# Nanobody mutations at the surface of HicB

The target was HicB, the antitoxin of a bacterial toxin–antitoxin pair.

Target sequence: MNVRHHTYRIIWSREDGEYVGLCAEFPSLSWLHGNQAKALAGIVRVVGETVSDMEAHGEAPPEPMSAKSYSGKFQVRTPPERHKALAMQATEQGVSINRYVTDKLCA

Its site combined strands carrying I11, V20, L22, W31 and L32, an acidic loop at E15 and D16, a loop from P27 to S30, and a helix bearing V46, E49 and D53.

Starting nanobody: QWQLVESGGGLVQAGGSLRLSCTASGFTSSISQMGWYRQTAGNEREWVAFILESGLPFYADSVKGRFTISRDNAKNTVYLQMNSLKPEDTAVYYCAAREESRPSHSWGQGTPVTVSS

Co-folded model of the target and the binder:
């Protein structure tokens, strides 16, 4: 598993007074550093060591999200009144409900 | 209100040992990371060690082999056993803890450690 393919984010934390390295696939892990590049290097190292520990104990580490395939299909449950409103709004605009909803989610 | 209470700092001769502890209270979810940072006057805060809820420890190269971190999850307490202390270890040591749901950390007030030669 190449841990450099996982999803990393570096944010400035006013509360900590430092940069925070984060990994989406490992929400429990973080790394603080005053230098942005070192914050990234640190979180990558922590994820790498965590993956190695999981593998040594027979646990499957989270795969990088960048390596996953997405079908584009998923279900949404809404109150019936909202479902009806979405259907009517799509009709008024001359598009399918799928197209109408996708535009609202991605706007 | 989150609280981190540190203890165990003090003055020690080079080659000696100290044990720091830090107890967290007021947290409503699991504490995913607990650890220690240190700071000397005029310098950036330096990471020392942290330990995950699973018990997996991580150490800075400068302390590896001399310091041991452990935690008691039932008590929300982290310990730092500092052996073979050097004058370069002189600093204010800060406890830090992170709840899984938050990107930020809660910090203790710091405990001074002085290692004389």
């Amino acid at each position: 598993m190449n841990v450099r393919h996982h999803t990393y984010r570096i944010i400035w934390s006013r509360e900590d007074g430092e940069y925070v390295g984060l990994c989406a696939e490992f929400p429990s892990l973080s790394w603080l550093h005053g230098n942005q590049a070192k914050a990234l290097a640190g979180i990558v190292r922590v994820v790498g060591e965590t993956v190695s520990d999981m593998e040594a104990h027979g646990e499957a580490p989270p795969e990088p999200m960048s390596a996953k395939s997405y079908s584009g299909k998923f279900q949404v449950r809404t109150p019936p009144e909202r479902h009806k409103a979405l259907a009517m709004q799509a009709t008024e605009q001359g598009v399918s409900i799928n197209r109408y909803v996708t535009d609202k989610l991605c706007a | 209100q989150w609280q981190l209470v540190e203890s165990g700092g003090g003055l020690v001769q080079a080659g000696g040992s100290l044990r720091l502890s830090c107890t967290a209270s007021g947290f409503t979810s699991s504490i995913s990371q607990m650890g220690w940072y240190r700071q000397t006057a005029g310098n950036e805060r330096e990471w020392v060690a942290f330990i995950l809820e699973s018990g997996l420890p991580f150490y800075a190269d400068s302390v590896k082999g001399r310091f041991t971190i452990s935690r008691d999850n039932a008590k929300n307490t982290v310990y730092l056993q500092m052996n073979s202390l050097k004058p370069e270890d002189t600093a204010v040591y800060y406890c830090a803890a992170r709840e899984e749901s938050r990107p930020s950390h809660s910090w203790g007030q710091g405990t001074p450690v002085t290692v004389s030669s």

Residues are numbered sequentially along each chain, not by an antibody scheme. All structures were modeled, and every effect on binding is a prediction that has not been tested experimentally.

The nanobody met the target's P27–S30 loop with all its complementarity-determining regions (CDRs): S32 and Q33 in CDR1, L52 in CDR2, and R98 and E100 in CDR3. CDR2 also reached the helix, while CDR3 and the framework covered the strands and acidic loop. Each design was built from, and compared with, the best design so far.

## Q33V + L56I + P103G

This design underperformed the start by a wide margin in silico. Binder Q33 had hydrogen-bonded to the backbone of target S30, while L56 lay against target D53 and P103 against target I11. No reliable bound arrangement emerged, leaving the new contacts unknown. Glycine may have loosened CDR3, but its effect could not be separated from the others.

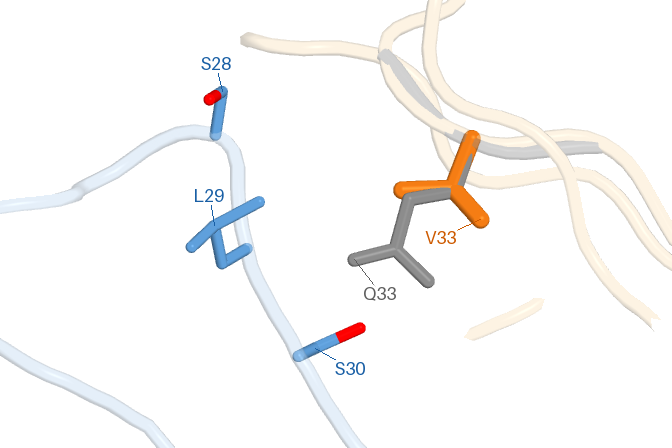
Q33V overlaid on the earlier pose, with the old side chain gray, the new one orange, and target S28, L29 and S30 blue. Throughout, dashed lines are the polar contacts of just the one model drawn; a bond that most other predictions lack is treated as absent in the text.

## F58T + E100H + H105D

These mutations also greatly underperformed the start, yielding no dependable complex. Binder F58 had rested on target V46 and E49, E100 on target S28, and H105 had hydrogen-bonded to target D16 and S30. Threonine offers much less nonpolar surface than phenylalanine, and aspartate may have been repelled by the acidic loop.

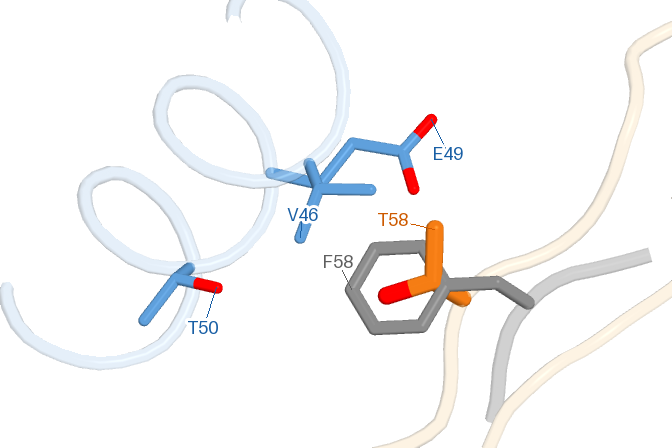
F58T beside target V46, E49 and T50.

## L56Y + S104H + H105G

In silico, this combination underperformed heavily. It enlarged binder residue 56 near target D53, replaced the serine that hydrogen-bonded to target E15, and removed the histidine ring lying against target D16 and L32. Losing that ring plausibly left a gap, although the modeled placement was too uncertain to show one.

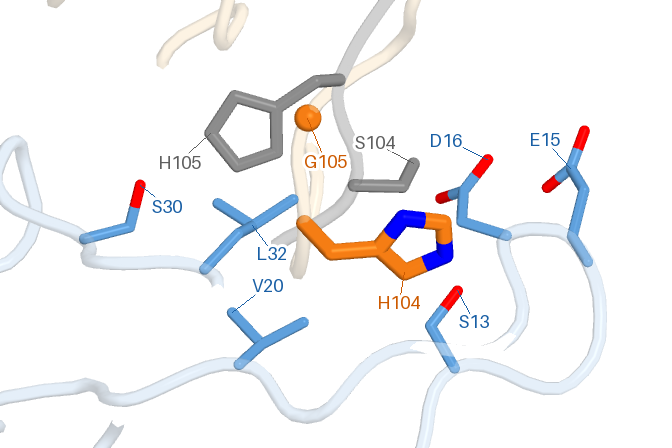
S104H and H105G near target E15, D16, V20, S30 and L32.

## Q33L + F58Y + H105N

The start far outperformed this design, which had no credible placement on HicB. Binder residue 33 lost its polar group beside target S30, residue 58 gained a hydroxyl near target V46, and residue 105 lost its ring. Asparagine can still hydrogen-bond, but may have covered target L32 less well than histidine.

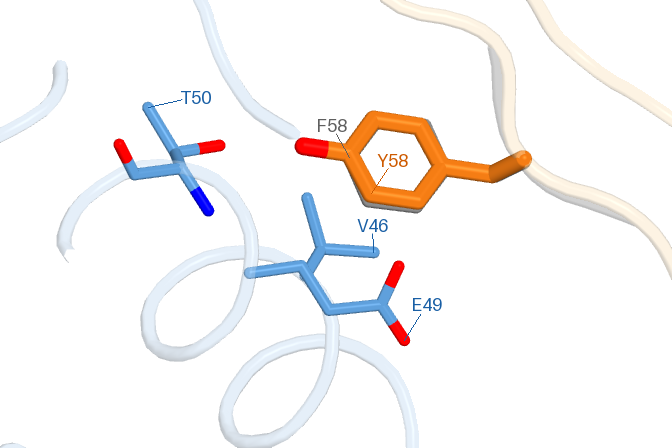
F58Y overlaid on the earlier pose, with target V46, E49 and T50.

## L52F + L56Y + Y59W

Together, these CDR2 mutations underperformed severely in silico. Binder L52 had touched target L29, L56 had touched target D53, and the Y59 backbone had hydrogen-bonded to target R45. Each replacement was larger, so crowding was possible, but there was no trustworthy complex in which to check.

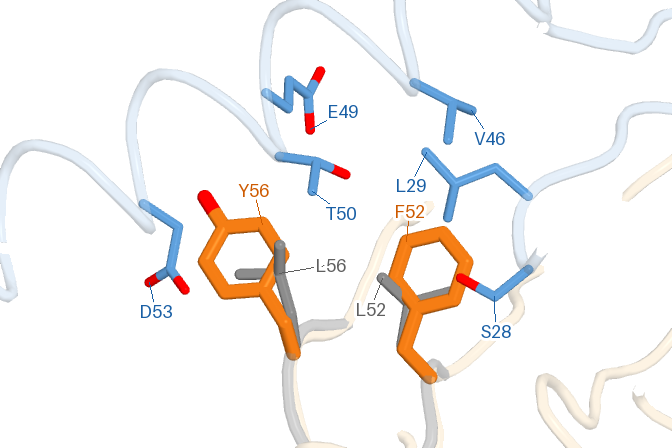
L56Y and L52F overlaid on the earlier pose, near target L29, E49 and D53.

## L52G + L56W + F58Y

This design likewise underperformed the start by far, and its position on the target was unresolved. Glycine removed the binder side chain that met target L29, while tryptophan and tyrosine added bulk facing the helix. Either lost packing or poor fit could have contributed.

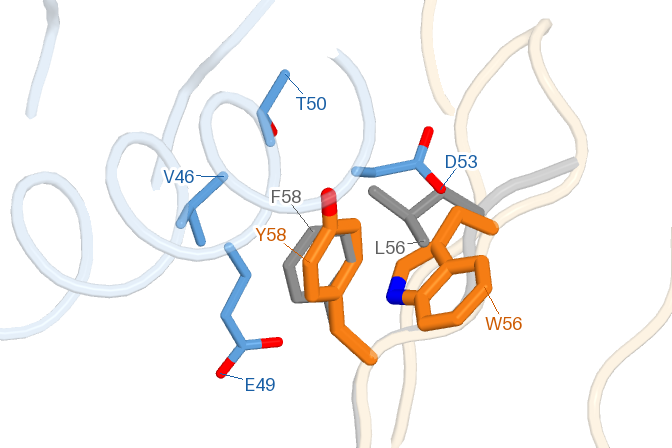
F58Y and L56W overlaid on the earlier pose, with target V46, E49, T50 and D53.

## Q33Y + R98S + P103M

With these mutations the nanobody strongly underperformed in silico. Binder R98 had hydrogen-bonded to the backbone of target P27 and S28, which the much shorter serine probably could not reach. The changes facing target S30 and I11 may also have mattered, since no reliable geometry was available to distinguish them.

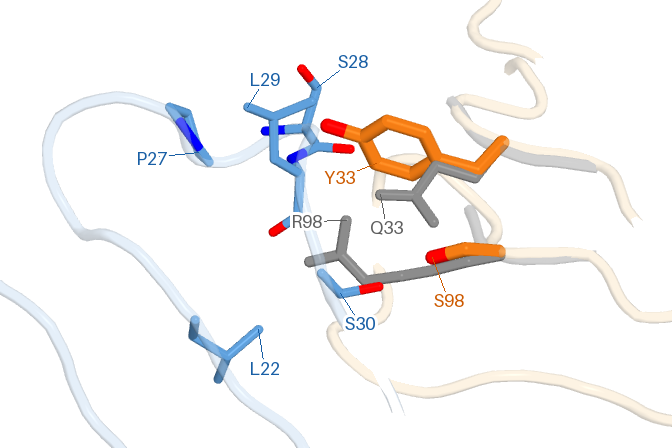
Q33Y and R98S overlaid on the earlier pose, along target P27 to S30.

## Q33Y + L56H + S104H

The start outperformed this combination by a large margin and remained the best design so far. Rings replaced the binder side chains facing target S30, D53 and E15, and no convincing complex resulted. Tyrosine may have been too large for position 33, though it was not tested alone.

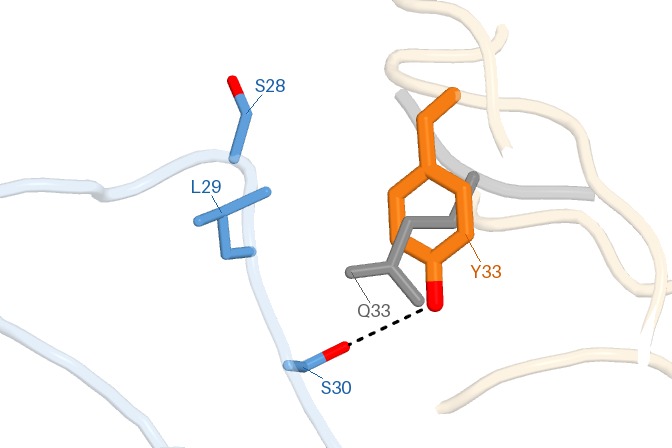
Q33Y beside target S28, L29 and S30.

## S29G + Q33I + F50V

This design outperformed the start in silico, and all its mutations were carried forward. Binder I33 kept contact with target L29 and S30 without glutamine's hydrogen bond, so that bond was dispensable here. The smaller V50 still touched target W31 but no longer V46, and binder F58 now also reached W31, suggesting that the nonpolar side chains had settled more favorably around the tryptophan.

Binder H105 lost its hydrogen bond to target S30. Binder residue 29 made no persistent contact before or after.

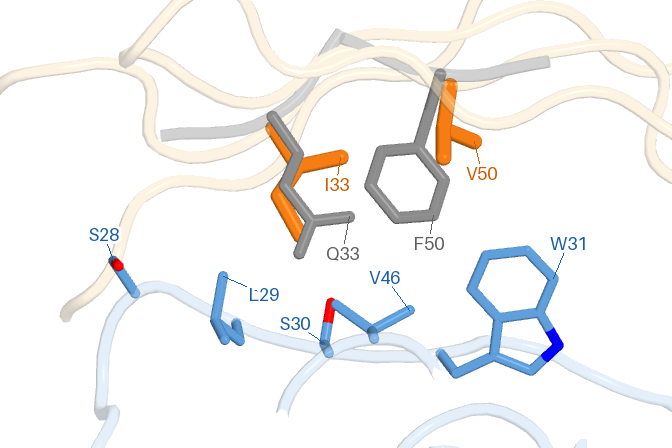
Q33I and F50V near target L29, S30, W31 and V46.

## I33V + P103D + H105N

Against the new best design so far, these mutations underperformed badly and gave no reliable interface. Binder P103 had touched target I11, so aspartate probably brought a charge to a nonpolar patch, where shedding water is costly. The smaller residues at 33 and 105 may also have reduced packing against target L29, V20 and L32.

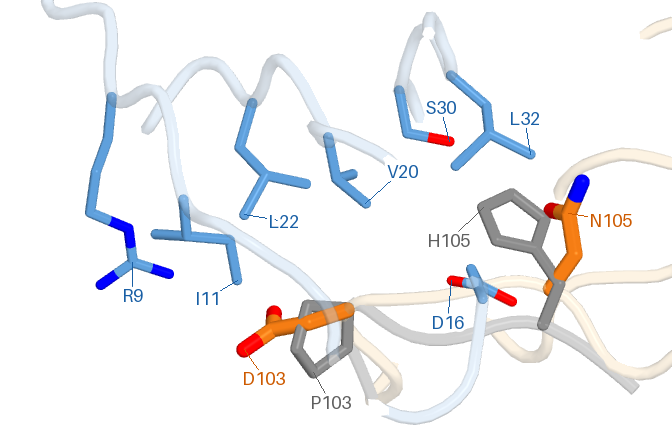
H105N and P103D overlaid on the earlier pose, near target I11, D16, V20 and L32.

## I33G + E100M + R102L

This combination underperformed in silico. Binder G33 only grazed target S28, giving up isoleucine's contacts with L29 and S30. Binder R102 had formed a salt bridge with target E15, whereas leucine found no lasting partner. M100 lay against target P27 and S28 as glutamate had.

Binder S104 also lost its hydrogen bond to target E15. New hydrogen bonds from binder R98 and H105 to target S30 apparently did not compensate.

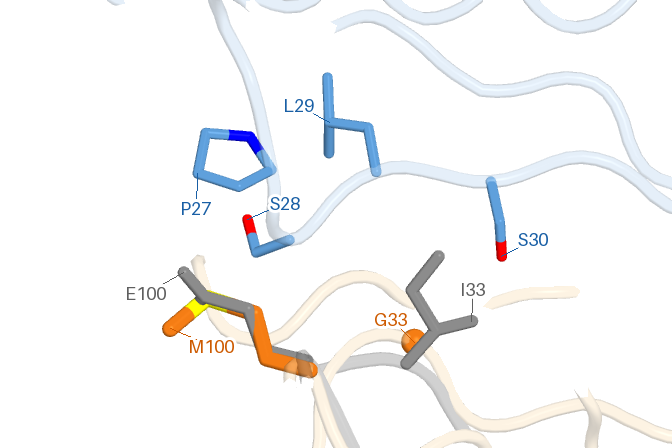
E100M and I33G along target P27 to S30.

## V50W + L56Q + H105R

The best design so far greatly outperformed this one, whose docking was uncertain. Tryptophan may have crowded target W31, and glutamine replaced a leucine resting on target E49 and D53. Arginine could complement the charge of target D16, but might fit against target V20 and L32 less well than a compact ring.

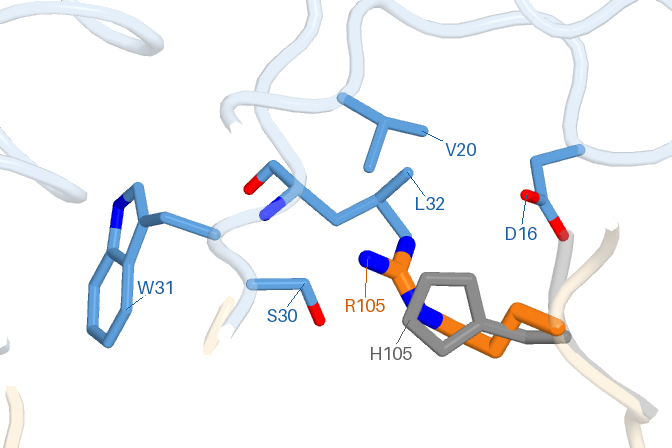
H105R overlaid on the earlier pose, near target D16, V20, S30 and L32.

## I33Q + P103V + H105Y

In silico, this design outperformed the best design so far and replaced it. Binder Y105 kept the backbone hydrogen bond to target D16 and the packing against D16, V20 and L32, while exchanging histidine's side-chain bond to D16 for one to target S30. Tyrosine's ring and hydroxyl plausibly suited this partly nonpolar, partly polar surface.

Binder V103 contacted target V20 where proline had met I11, and the restored Q33 hydrogen-bonded to the backbone and side chain of target S30. No single mutation could be credited.

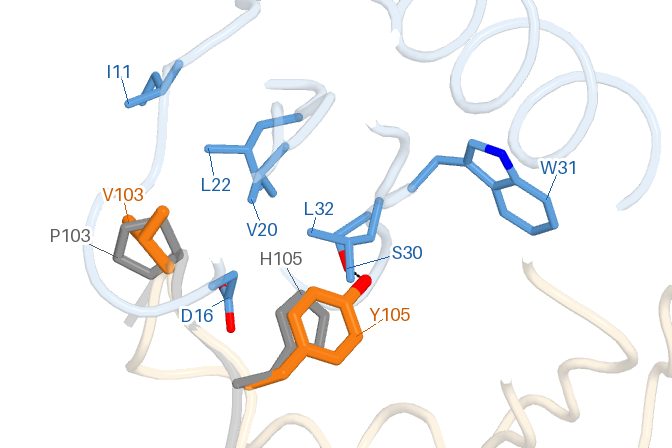
H105Y and P103V near target I11, D16, V20, S30 and L32.

## L52Q + F58V + S104F

These mutations underperformed sharply, leaving no well-defined complex. Glutamine put a polar group where binder L52 had met target L29, and phenylalanine added bulk beside target E15. Binder F58 had spanned target W31, V46 and E49, a surface probably too broad for valine.

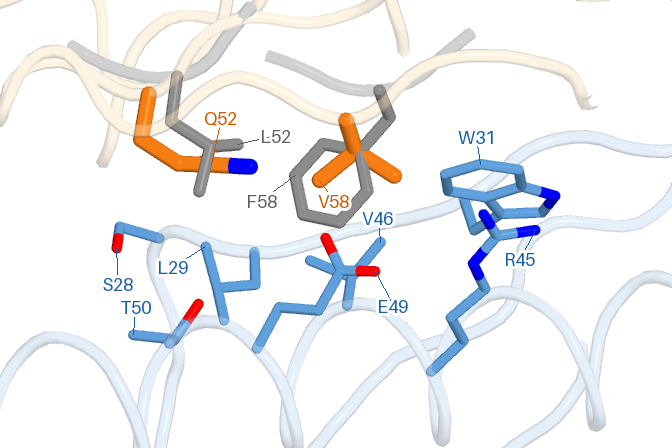
F58V and L52Q near target L29, W31, V46 and E49.

## Q33Y + L52K + E100I

This design underperformed by a wide margin in silico, and its contacts could not be assigned. Tyrosine replaced the binder glutamine bonded to target S30, lysine brought a charge toward nonpolar target L29, and isoleucine replaced glutamate beside target S28. Crowding at 33 or a partly buried charge at 52 were plausible causes.

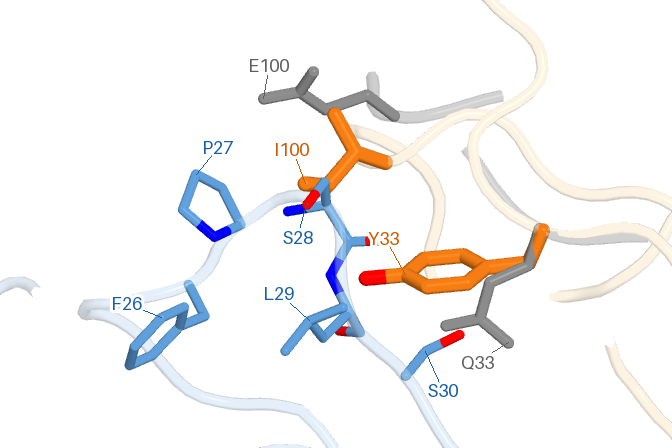
Q33Y and E100I overlaid on the earlier pose, along target F26 to S30.

## Q33I + P57A + E100I

This combination outperformed the best design so far in silico and was carried forward. Binder I33 traded hydrogen bonds to target S30 for packing against both L29 and S30. I100 touched target P27 as well as S28, while binder residue 57 had no consistent contact as proline or alanine.

Nonpolar packing along this loop may have helped, though an indirect effect of P57A was also possible. The presence of E100I here suggested that Q33Y or L52K had caused the preceding setback.

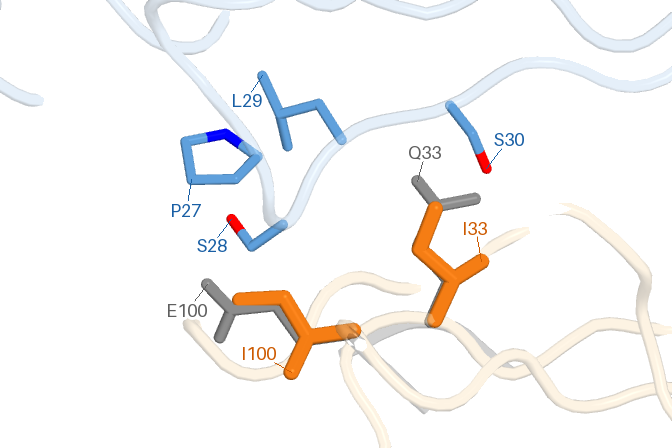
Q33I and E100I along target P27 to S30.

## R98Y + I100L + Y105F

With these CDR3 mutations, the design underperformed steeply and could not be placed reliably. Binder R98 had hydrogen-bonded to the backbone of target P27, and Y105 to target S30. Phenylalanine lacks the hydroxyl for the latter bond, and tyrosine may not have reproduced arginine's geometry. Leucine also changed the branching beside target P27 and S28, so the cause remained open.

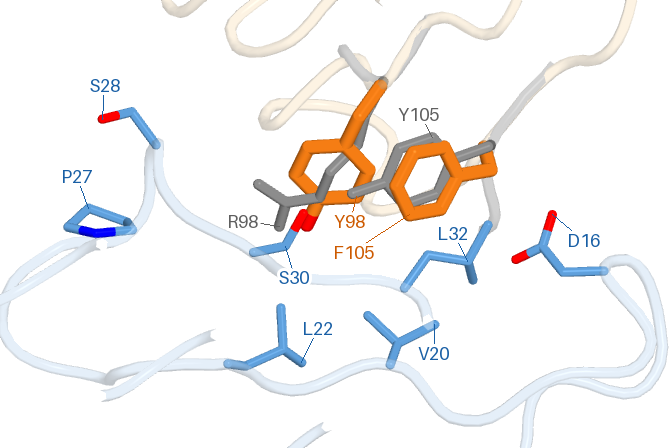
R98Y and Y105F overlaid on the earlier pose, near target D16, P27, S30 and L32.

## S29G + Q33I + F50V + P57A + E100I + P103V + H105Y

The best design overall carried these mutations. It far outperformed the start in silico, and its interface was predicted with confidence.

Final sequence: QWQLVESGGGLVQAGGSLRLSCTASGFTGSISIMGWYRQTAGNEREWVAVILESGLAFYADSVKGRFTISRDNAKNTVYLQMNSLKPEDTAVYYCAAREISRVSYSWGQGTPVTVSS

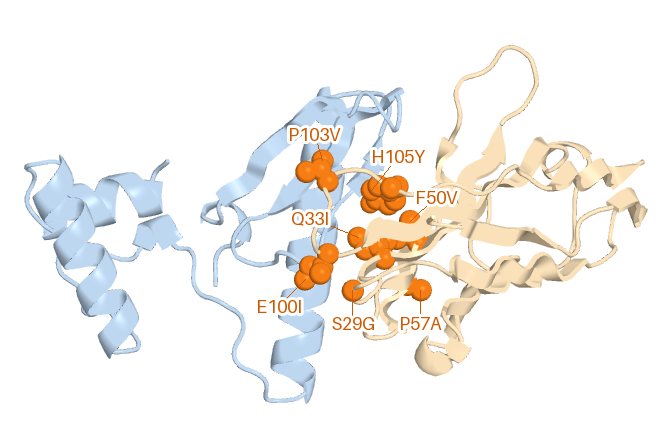
The whole final complex, with HicB pale blue, the nanobody pale orange, and side chains that differ from the start as orange spheres.

## What HicB wants from a binder

Because mutations came in groups, these preferences are inferences. Along the target's P27–S30 loop, the predictions favored medium-sized nonpolar side chains, binder I33, L52 and I100, alongside S32 and R98 hydrogen-bonding to the target backbone. Glutamine was also workable at 33. Around target W31 and the helix, they favored a small V50 with aromatic W47 and F58, and leucine at 56.

On the strands, the predictions favored binder V103 against target I11, V20 and L22, and a ring capable of hydrogen bonding at 105, preferably tyrosine. A small S104 sat beside target E15. The unchanged framework supplied Y37 and W107 against target L32, and binder R45 formed a salt bridge with target E18.

The predictions disfavored combinations that put tyrosine or glycine at binder position 33, polar or charged groups at 52, bulky rings at 56 or 104, or aspartate at 103 or 105. Every design that replaced binder L52, L56, F58 or R98 underperformed, so the predictions favored keeping them.